Student: The target is a stress responsive protein from Burkholderiales, with this sequence: MLRHIVMWTLKRPEDAPKVKALLDSCKGLVPGMYEFDVGIKTEGLEANCDVVLVSTFETKDALAAYIPHPHHQGVVAQIREMAATRHVVDFNV

The starting binder is a nanobody, with this sequence: QLQLVESGGGLVQAGGSMRLSCAASRNIRDYVMGWHRQAPGKQRELVAKIADDVPLQADSVKGRFTISRDNTKNTVYLQMNSLKVEDTAVYYCAAYYNRSVPDYWGQGTQVTVSS

In silico complex, binder last:
């Protein structure tokens, strides 16, 4: 199984709930998606990012189907307007 | 545990409209809410889902069906317009938490579209 983790810092931290809603709309978008959990940093805890996606895909092919999906691409375009930085790691689990 | 109860189904003529409601037993703010349907002899399929105020509709219903939610009433709606005979199915309310498949399902409500 493949774990796909993405972290963002936002131009305006108050946009985090909108970024979360956009990402959450991608839950189950393609076959082979399992964990799909979007977190916003907790007030009072140290963080250098504002939003995290923790997701699990059955295979590399499932991730490859997710990335170009038209709904996901529309979500990505909107997040790019709000994001200052993006960091990603994919690894086998 | 979250319980979901659908209502508003019934018989409607093709070209007509119908609104489904889904009452949740608890606060739904942290859930992605959705509607799925199962026609006779077919597998259950996604119709629409909504994360906060961000909707997604299946291609087969895009432009005809609108999902909405009222978190203060713990209720999700599916407005169905321009109904077709192929929309005939049992419609299920669903809730997603941190997985890509629903964690909770309703019992379903029948929608029958007559020609």
């Amino acid at each position: 199984m493949l774990r796909h983790i993405v972290m963002w810092t936002l131009k305006r931290p108050e946009d985090a709930p909108k970024v979360k809603a956009l990402l959450d709309s991608c839950k189950g978008l393609v076959p082979g998606m399992y964990e799909f959990d979007v977190g916003i940093k907790t007030e009072g805890l140290e963080a250098n990012c504002d939003v995290v996606l923790v997701s699990t895909f059955e295979t590399k092919d499932a991730l490859a189907a997710y990335i170009p999906h038209p709904h996901h691409q529309g979500v990505v375009a909107q997040i790019r307007e709000m994001a200052a930085t993006r960091h990603v790691v994919d690894f086998n689990v | 545990q979250l319980q979901l109860v659908e209502s508003g189904g019934g018989l409607v003529q093709a070209g007509g409209s119908m609104r489904l409601s889904c009452a949740a037993s608890r606060n739904i703010r942290d859930y992605v809410m959705g509607w799925h349907r199962q026609a006779p002899g077919k597998q259950r399929e996604l119709v629409a889902k909504i994360a906060d105020d961000v909707p997604l509709q299946a291609d087969s219903v895009k432009g005809r069906f609108t999902i909405s939610r009222d978190n203060t009433k713990n209720t999700v709606y599916l407005q169905m317009n321009s109904l077709k005979v192929e929309d005939t199915a049992v419609y299920y309310c669903a809730a997603y938490y941190n997985r890509s498949v629903p964690d909770y399902w309703g019992q379903g409500t029948q929608v029958t579209v007559s020609s």

How does it sit on the target?

Tutor: The structures and binding effects are all computed, so they may be mistaken. Numbering runs sequentially along each chain, without an antibody scheme.

The binder's CDR2 lies against a helical surface. Its A51 rests on target A21, D24 and S25, its V54 on target A21, L22 and S25, and its L56 on target H71. Binder D53 forms a salt bridge with target K18, and binder K49 hydrogen-bonds to the backbone of target K27. From CDR1, V32 meets target D24 and K27.

In CDR3, Y96 leans on target K27, and the Y97 backbone hydrogen-bonds to it. Binder N98 pairs backbones with target F36 and touches target D37. Binder S100 pairs backbones with target Y34, nestles against target M33 and Y34, and hydrogen-bonds through its side chain to the backbone of target G28 and Y34.

Student: Call the best design so far the template. Should the binder edit K49H be avoided?

Tutor: On this template, yes: predicted binding drops. Lysine reaches the backbone of target K27 with a long, flexible side chain, while the histidine candidate has no reliable placement on the target. A shorter, stiffer side chain may struggle to make that bond in this setting. The template stays as it is.

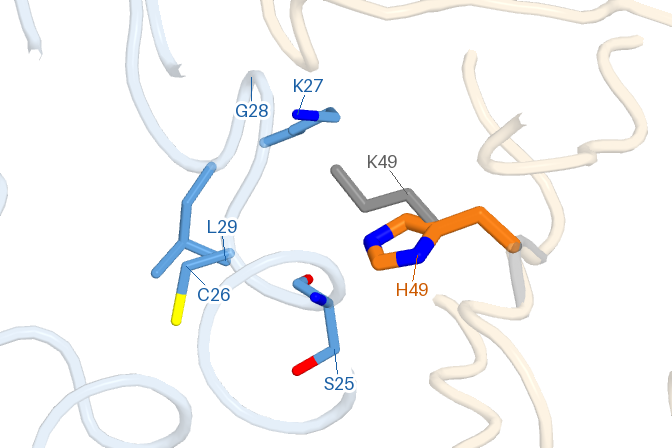
K49H overlaid on the template's pose, with the old side chain in gray, the new one in orange and target S25 through L29 in blue. Throughout, dashed lines are the polar contacts of just the one model drawn; only those that persist from model to model count as bonds in the text.

Student: What's the verdict on S100L?

Tutor: Unfavourable, with weaker predicted binding. This CDR3 serine offers a small hydroxyl to the backbone of target G28 and Y34. Leucine has no hydroxyl and needs more room, which may be why the candidate finds no convincing pose. S100 stays.

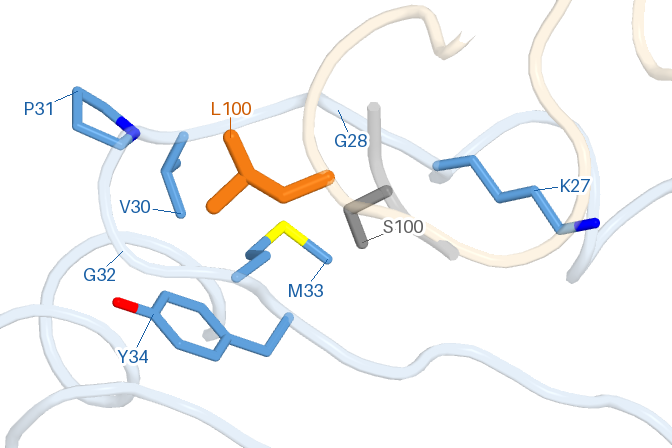
S100L beside target K27, G28, M33 and Y34.

Student: Does Q57Y enhance binding to the target?

Tutor: Yes, it is predicted to enhance binding, and Q57Y joins the template. Neither glutamine nor tyrosine at this CDR2 position keeps a steady hold on the target, so the contacts don't explain the gain.

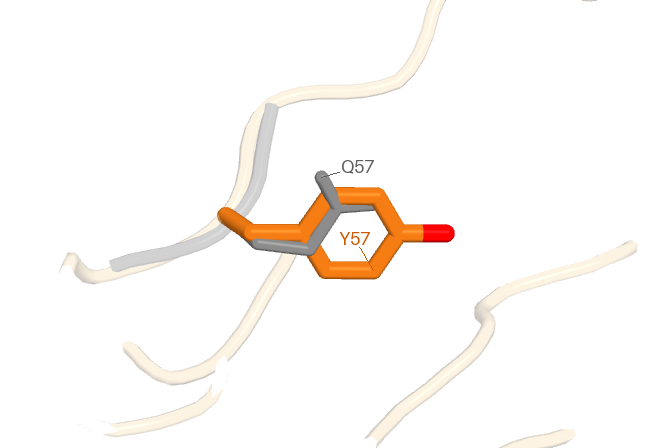
Q57Y, with no target residue near enough to draw.

Student: How should K49H rank against the template that now carries Y57?

Tutor: Far below it in predicted binding. The lysine still bonds to the backbone of target K27, and with histidine the binder again cannot be placed reliably. Y57 does not make the swap tolerable, and K49 stays.

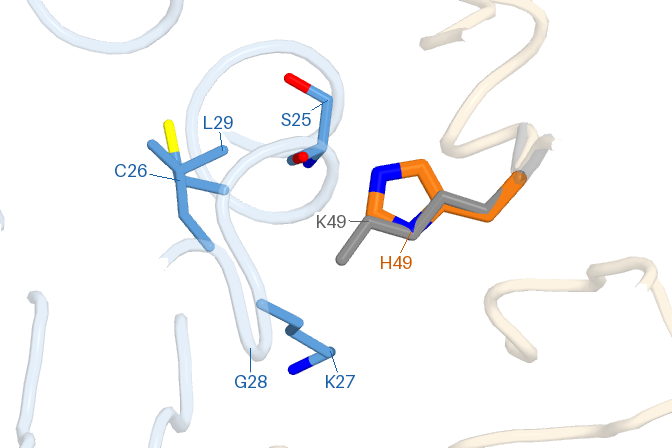
K49H overlaid on the template's pose, near target S25 through L29.

Student: Should R99I be avoided?

Tutor: Yes, modelled binding drops sharply, so R99 stays. This CDR3 arginine only brushes target K27, Y34 and F36, yet the isoleucine candidate has no dependable pose. Such light contacts don't account for the loss. Perhaps a beta-branched residue distorts the loop between binder N98 and S100, which both pair with the target's backbone.

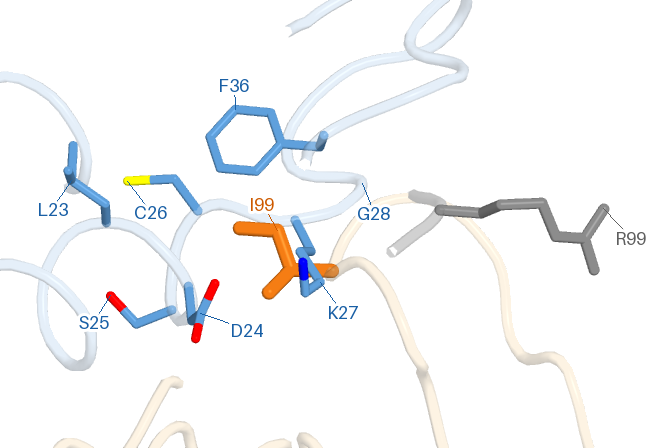
R99I overlaid on the template's pose, with target L23 through G28 and F36.

Student: What's the verdict on P55T?

Tutor: Favourable: predicted binding improves, and T55 is carried forward. Proline and threonine both just graze target H71, so no new contact explains it. Replacing proline frees the backbone, which might let CDR2 settle more comfortably.

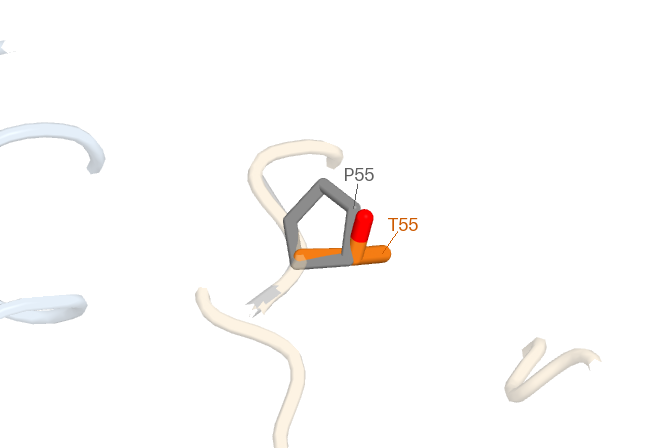
P55T, with no target residue close enough to show.

Student: With T55 and Y57 in place, does K49H enhance binding?

Tutor: No, it greatly reduces predicted binding. The template has the lysine's hydrogen bond to the target K27 backbone, whereas the candidate yields no trustworthy arrangement from which to read contacts. K49 is kept.

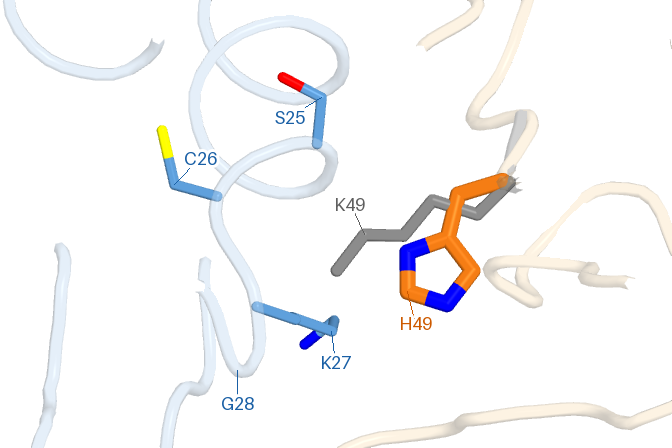
K49H superimposed on the template's pose, beside target S25 through G28.

Student: How should K49W rank against the template?

Tutor: Far below it, by prediction. The lysine's bond to target K27 gives way to an uncertain pose. Tryptophan can donate a hydrogen bond too, but its broad double ring is plausibly too bulky beside this target loop. The template is unchanged.

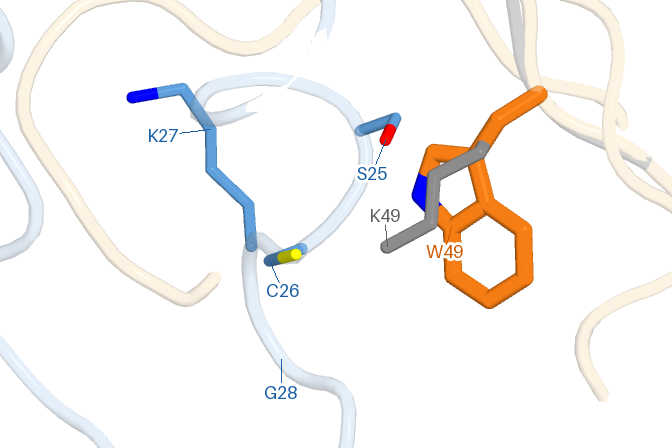
K49W superimposed on the template's pose, beside target S25 through G28.

Student: Should R99Y be avoided?

Tutor: Yes, predicted binding drops. Arginine skims target K27, Y34, E35 and F36, while tyrosine settles against E35, so a closer contact need not mean a better design. Both tyrosine and isoleucine remove a positive charge, which may be useful near the acidic target E35. R99 stays.

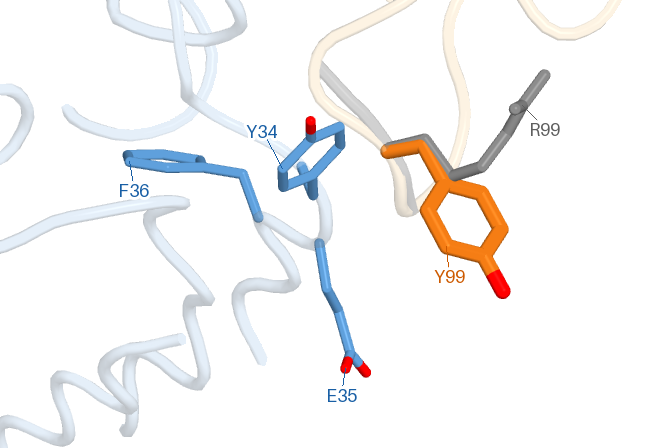
R99Y next to target Y34, E35 and F36.

Student: What's the verdict on L56F+N98R?

Tutor: Very favourable: predicted binding improves greatly, and both edits enter the template. In CDR2, leucine touches only target H71, while phenylalanine spreads across target L29, H69 and H71. In CDR3, arginine keeps the backbone pairing with target F36 and the contact with target D37, and adds a salt bridge to D37 that neutral asparagine cannot make.

Elsewhere, binder K49 now touches target S25 and bonds to its backbone, and binder S100 meets target K27. This candidate alone can't tell us which edit matters more.

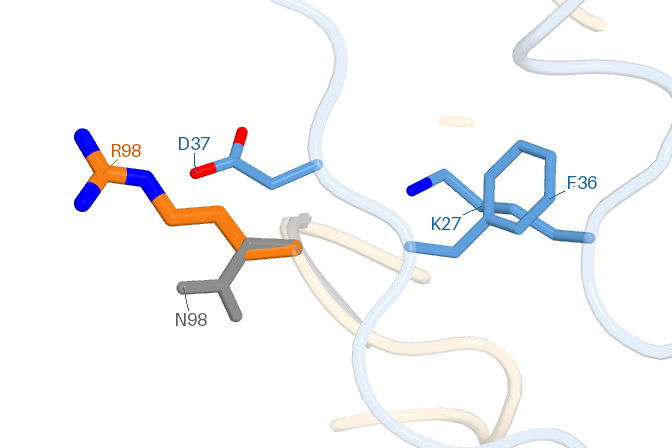
N98R with target K27, F36 and D37.

Student: Does S100R enhance binding?

Tutor: No, it reduces expected binding severely. Serine fits against target K27, M33 and Y34 and bonds to the backbone of target G28 and Y34; with arginine, no clear pose emerges. Since both a greasy and a charged replacement lose ground, small size probably matters here. S100 is retained.

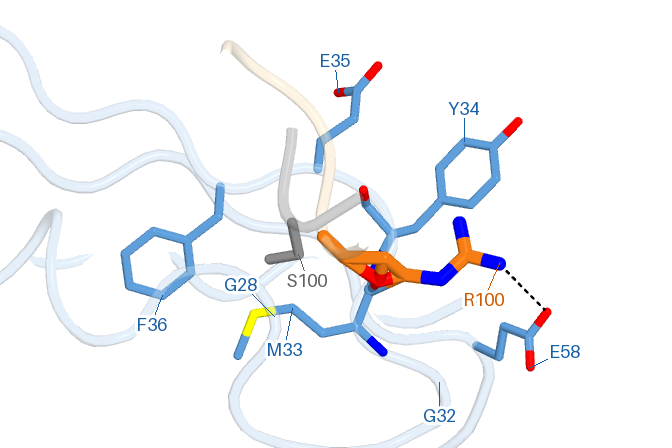
S100R among target G28, G32 through F36, and E58.

Student: How should the reversal F56L rank against the template?

Tutor: About level in predicted binding. Leucine keeps target H71 but gives up target L29 and H69, and binder K49 loses its contacts with target S25. Those extras seem to matter little, which points to N98R as the main source of the pair's gain. The template keeps F56.

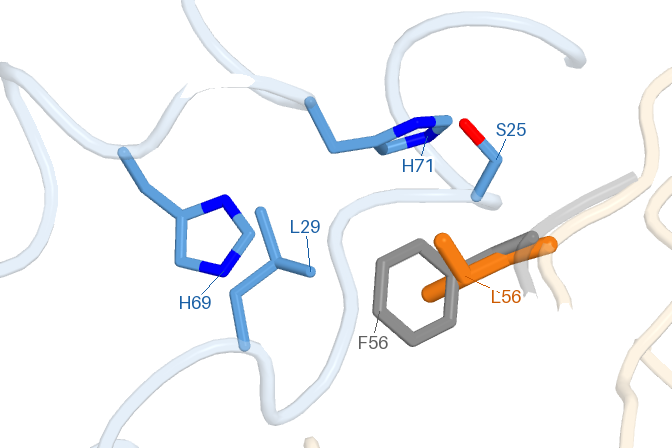
F56L with target S25, L29, H69 and H71.

Student: Should V101A be avoided?

Tutor: Not necessarily; it's predicted to be neutral. This CDR3 valine scarcely reaches target M33, and alanine makes no lasting contact. Binder S100 loses its contact with target K27 and its bond to target G28, while the binder's R99 backbone gains a bond to K27. The position looks peripheral, and V101 stays.

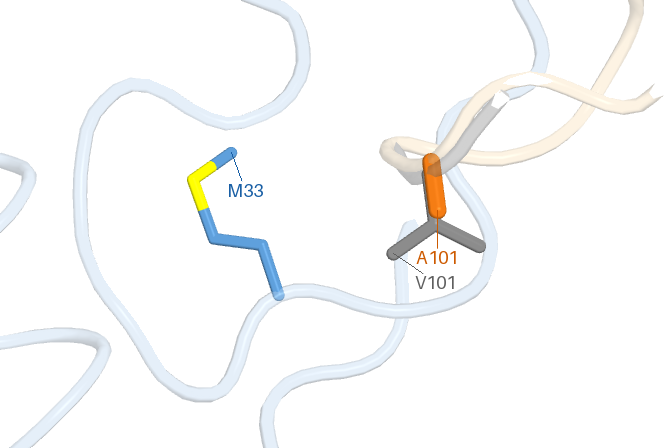
V101A near target M33.

Student: What's the verdict on K49H in the template with F56 and R98?

Tutor: Favourable: predicted binding improves, and H49 is carried forward. Histidine keeps the lysine's contact with target S25 and its bond to the target K27 backbone, though not the bond to S25. The binder's R99 backbone gains a bond to K27, and its S100 side chain loses one to target Y34.

That exchange doesn't obviously explain the gain. Only L56F+N98R separates this candidate from the previous K49H one, so firmer anchoring may hold the binder where the shorter histidine can reach. An edit's value can depend on the rest of the sequence.

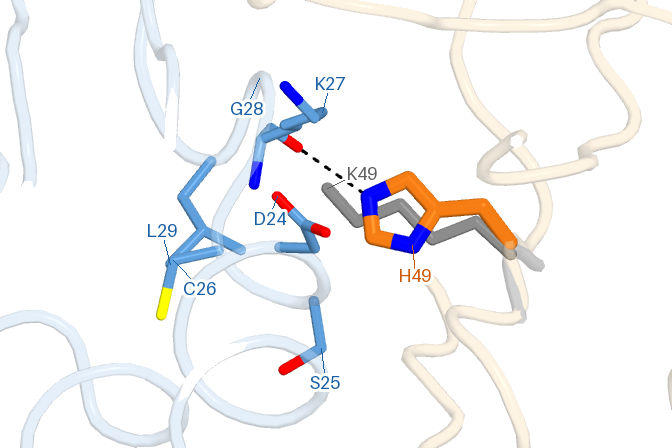
K49H alongside target D24 through L29.

Student: Does V54M enhance binding?

Tutor: No, predicted binding falls steeply. The compact CDR2 valine sits against A21, L22 and S25 on the target helix. Methionine is also hydrophobic, but longer, and its candidate has no settled pose. There may be little depth here for it to occupy. V54 stays.

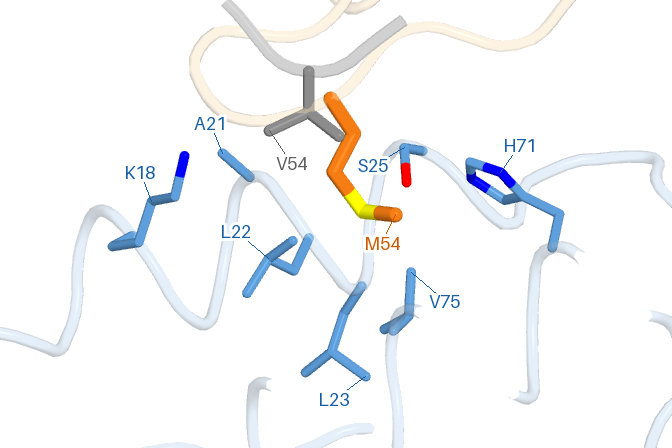
V54M overlaid on the template's pose, with target residues including A21, L22, S25 and H71.

Student: How should H49D+V54S rank against the template?

Tutor: Far below it in modelled binding, so neither edit is kept. The histidine's contacts with target S25 and K27 and the valine's with the helix give way to an unresolved pose. Aspartate cannot donate a hydrogen bond to a backbone carbonyl, and serine sheds hydrophobic surface. Either or both could be responsible.

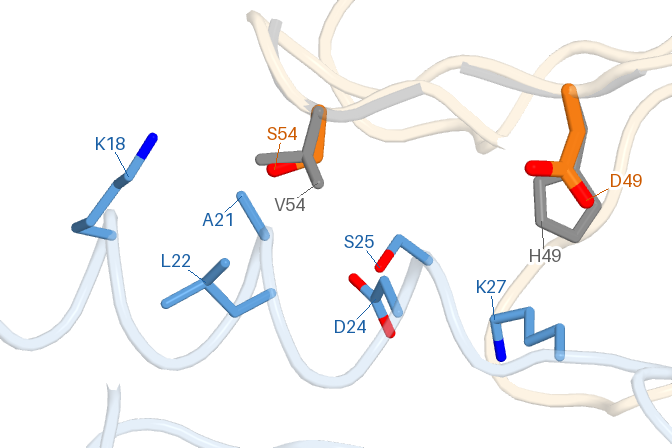
H49D+V54S overlaid on the template's pose, with target K18, A21, L22, D24, S25 and K27.

Student: Should H49T be avoided?

Tutor: Yes, predicted binding drops heavily. Histidine lies on target S25 while bonding to the target K27 backbone, and the threonine candidate can't be placed with any certainty. Threonine has a hydroxyl, but it is probably too short to span that gap. H49 stays.

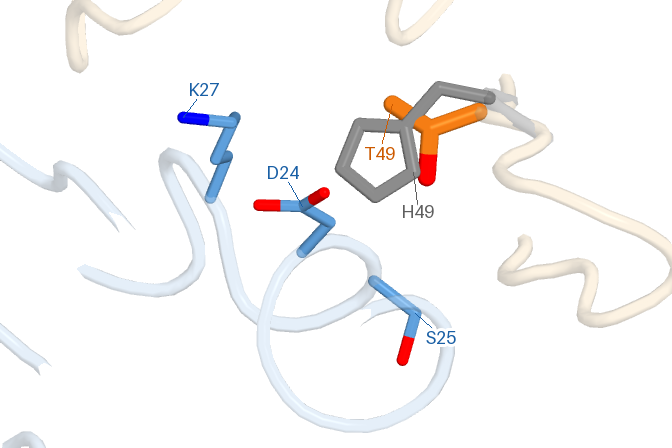
H49T superimposed on the template's pose, near target D24, S25 and K27.

Student: What's the verdict on D53I+Y97T?

Tutor: Unfavourable, with much weaker predicted binding, and neither edit is kept. In the template, binder D53 pairs with target K18, and the binder's Y97 backbone bonds to target K27. The candidate has no credible pose. It removes a charge from CDR2 and an aromatic ring from CDR3, putting a beta-branched residue in each loop, and those effects can't be separated.

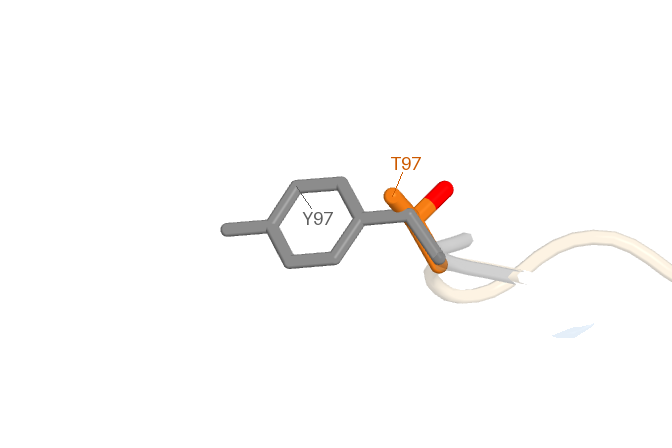
Y97T overlaid on the template's pose, with no target residue near enough to draw.

Student: Does Y97E enhance binding?

Tutor: No, predicted binding is essentially unaltered, and Y97 stays. The bond to target K27 comes from the backbone, so glutamate makes it too. The salt bridge between binder D53 and target K18 disappears without evident cost. Neither the ring nor that bridge looks indispensable, so their loss alone seems a poor explanation for D53I+Y97T.

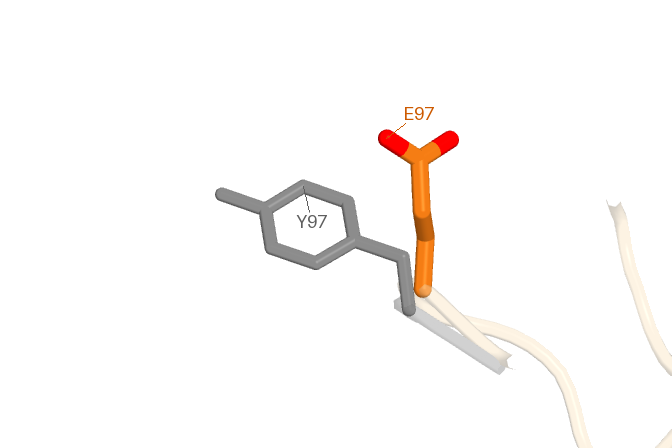
Y97E, with no target residue close enough to show.

Student: Which design comes out best overall?

Tutor: The one carrying K49H+P55T+L56F+Q57Y+N98R. It is predicted to bind far better than the start, with a confidently modelled interface. Its sequence is: QLQLVESGGGLVQAGGSMRLSCAASRNIRDYVMGWHRQAPGKQRELVAHIADDVTFYADSVKGRFTISRDNTKNTVYLQMNSLKVEDTAVYYCAAYYRRSVPDYWGQGTQVTVSS

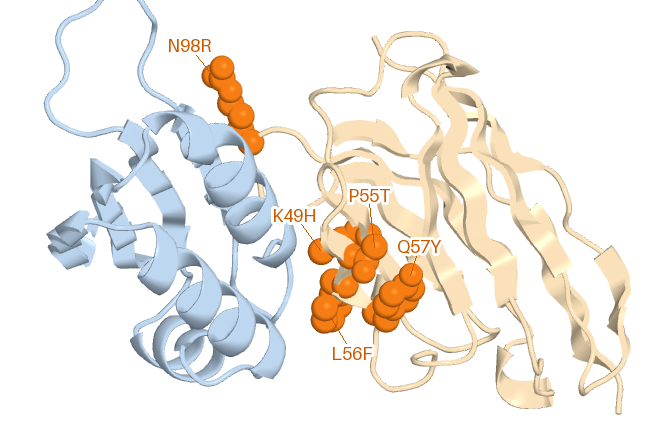
The whole final complex, with the target in pale blue, the binder in pale orange and the side chains that differ from the start as orange spheres.

Student: So what does this target want from a binder?

Tutor: The predictions favour a CDR3 that pairs backbones with target Y34 and F36, with arginine at binder position 98 to meet target D37. They prefer a small serine at 100 to leucine or arginine, and arginine at 99 to isoleucine or tyrosine. Binder position 97 tolerates glutamate, and 101 alanine. Target K27 lies at the centre, touched by all three binder loops.

In CDR2, they favour a compact, hydrophobic valine at 54 against the target helix, and either leucine or phenylalanine at 56 against target H71. Binder T55 and Y57 help for reasons the contacts don't reveal. Position 49 suits a hydrogen-bond donor that reaches the target K27 backbone: lysine in the earlier templates, histidine once F56 and R98 are present. The predictions argue against tryptophan or threonine there, methionine at 54, and the pairs H49D+V54S and D53I+Y97T.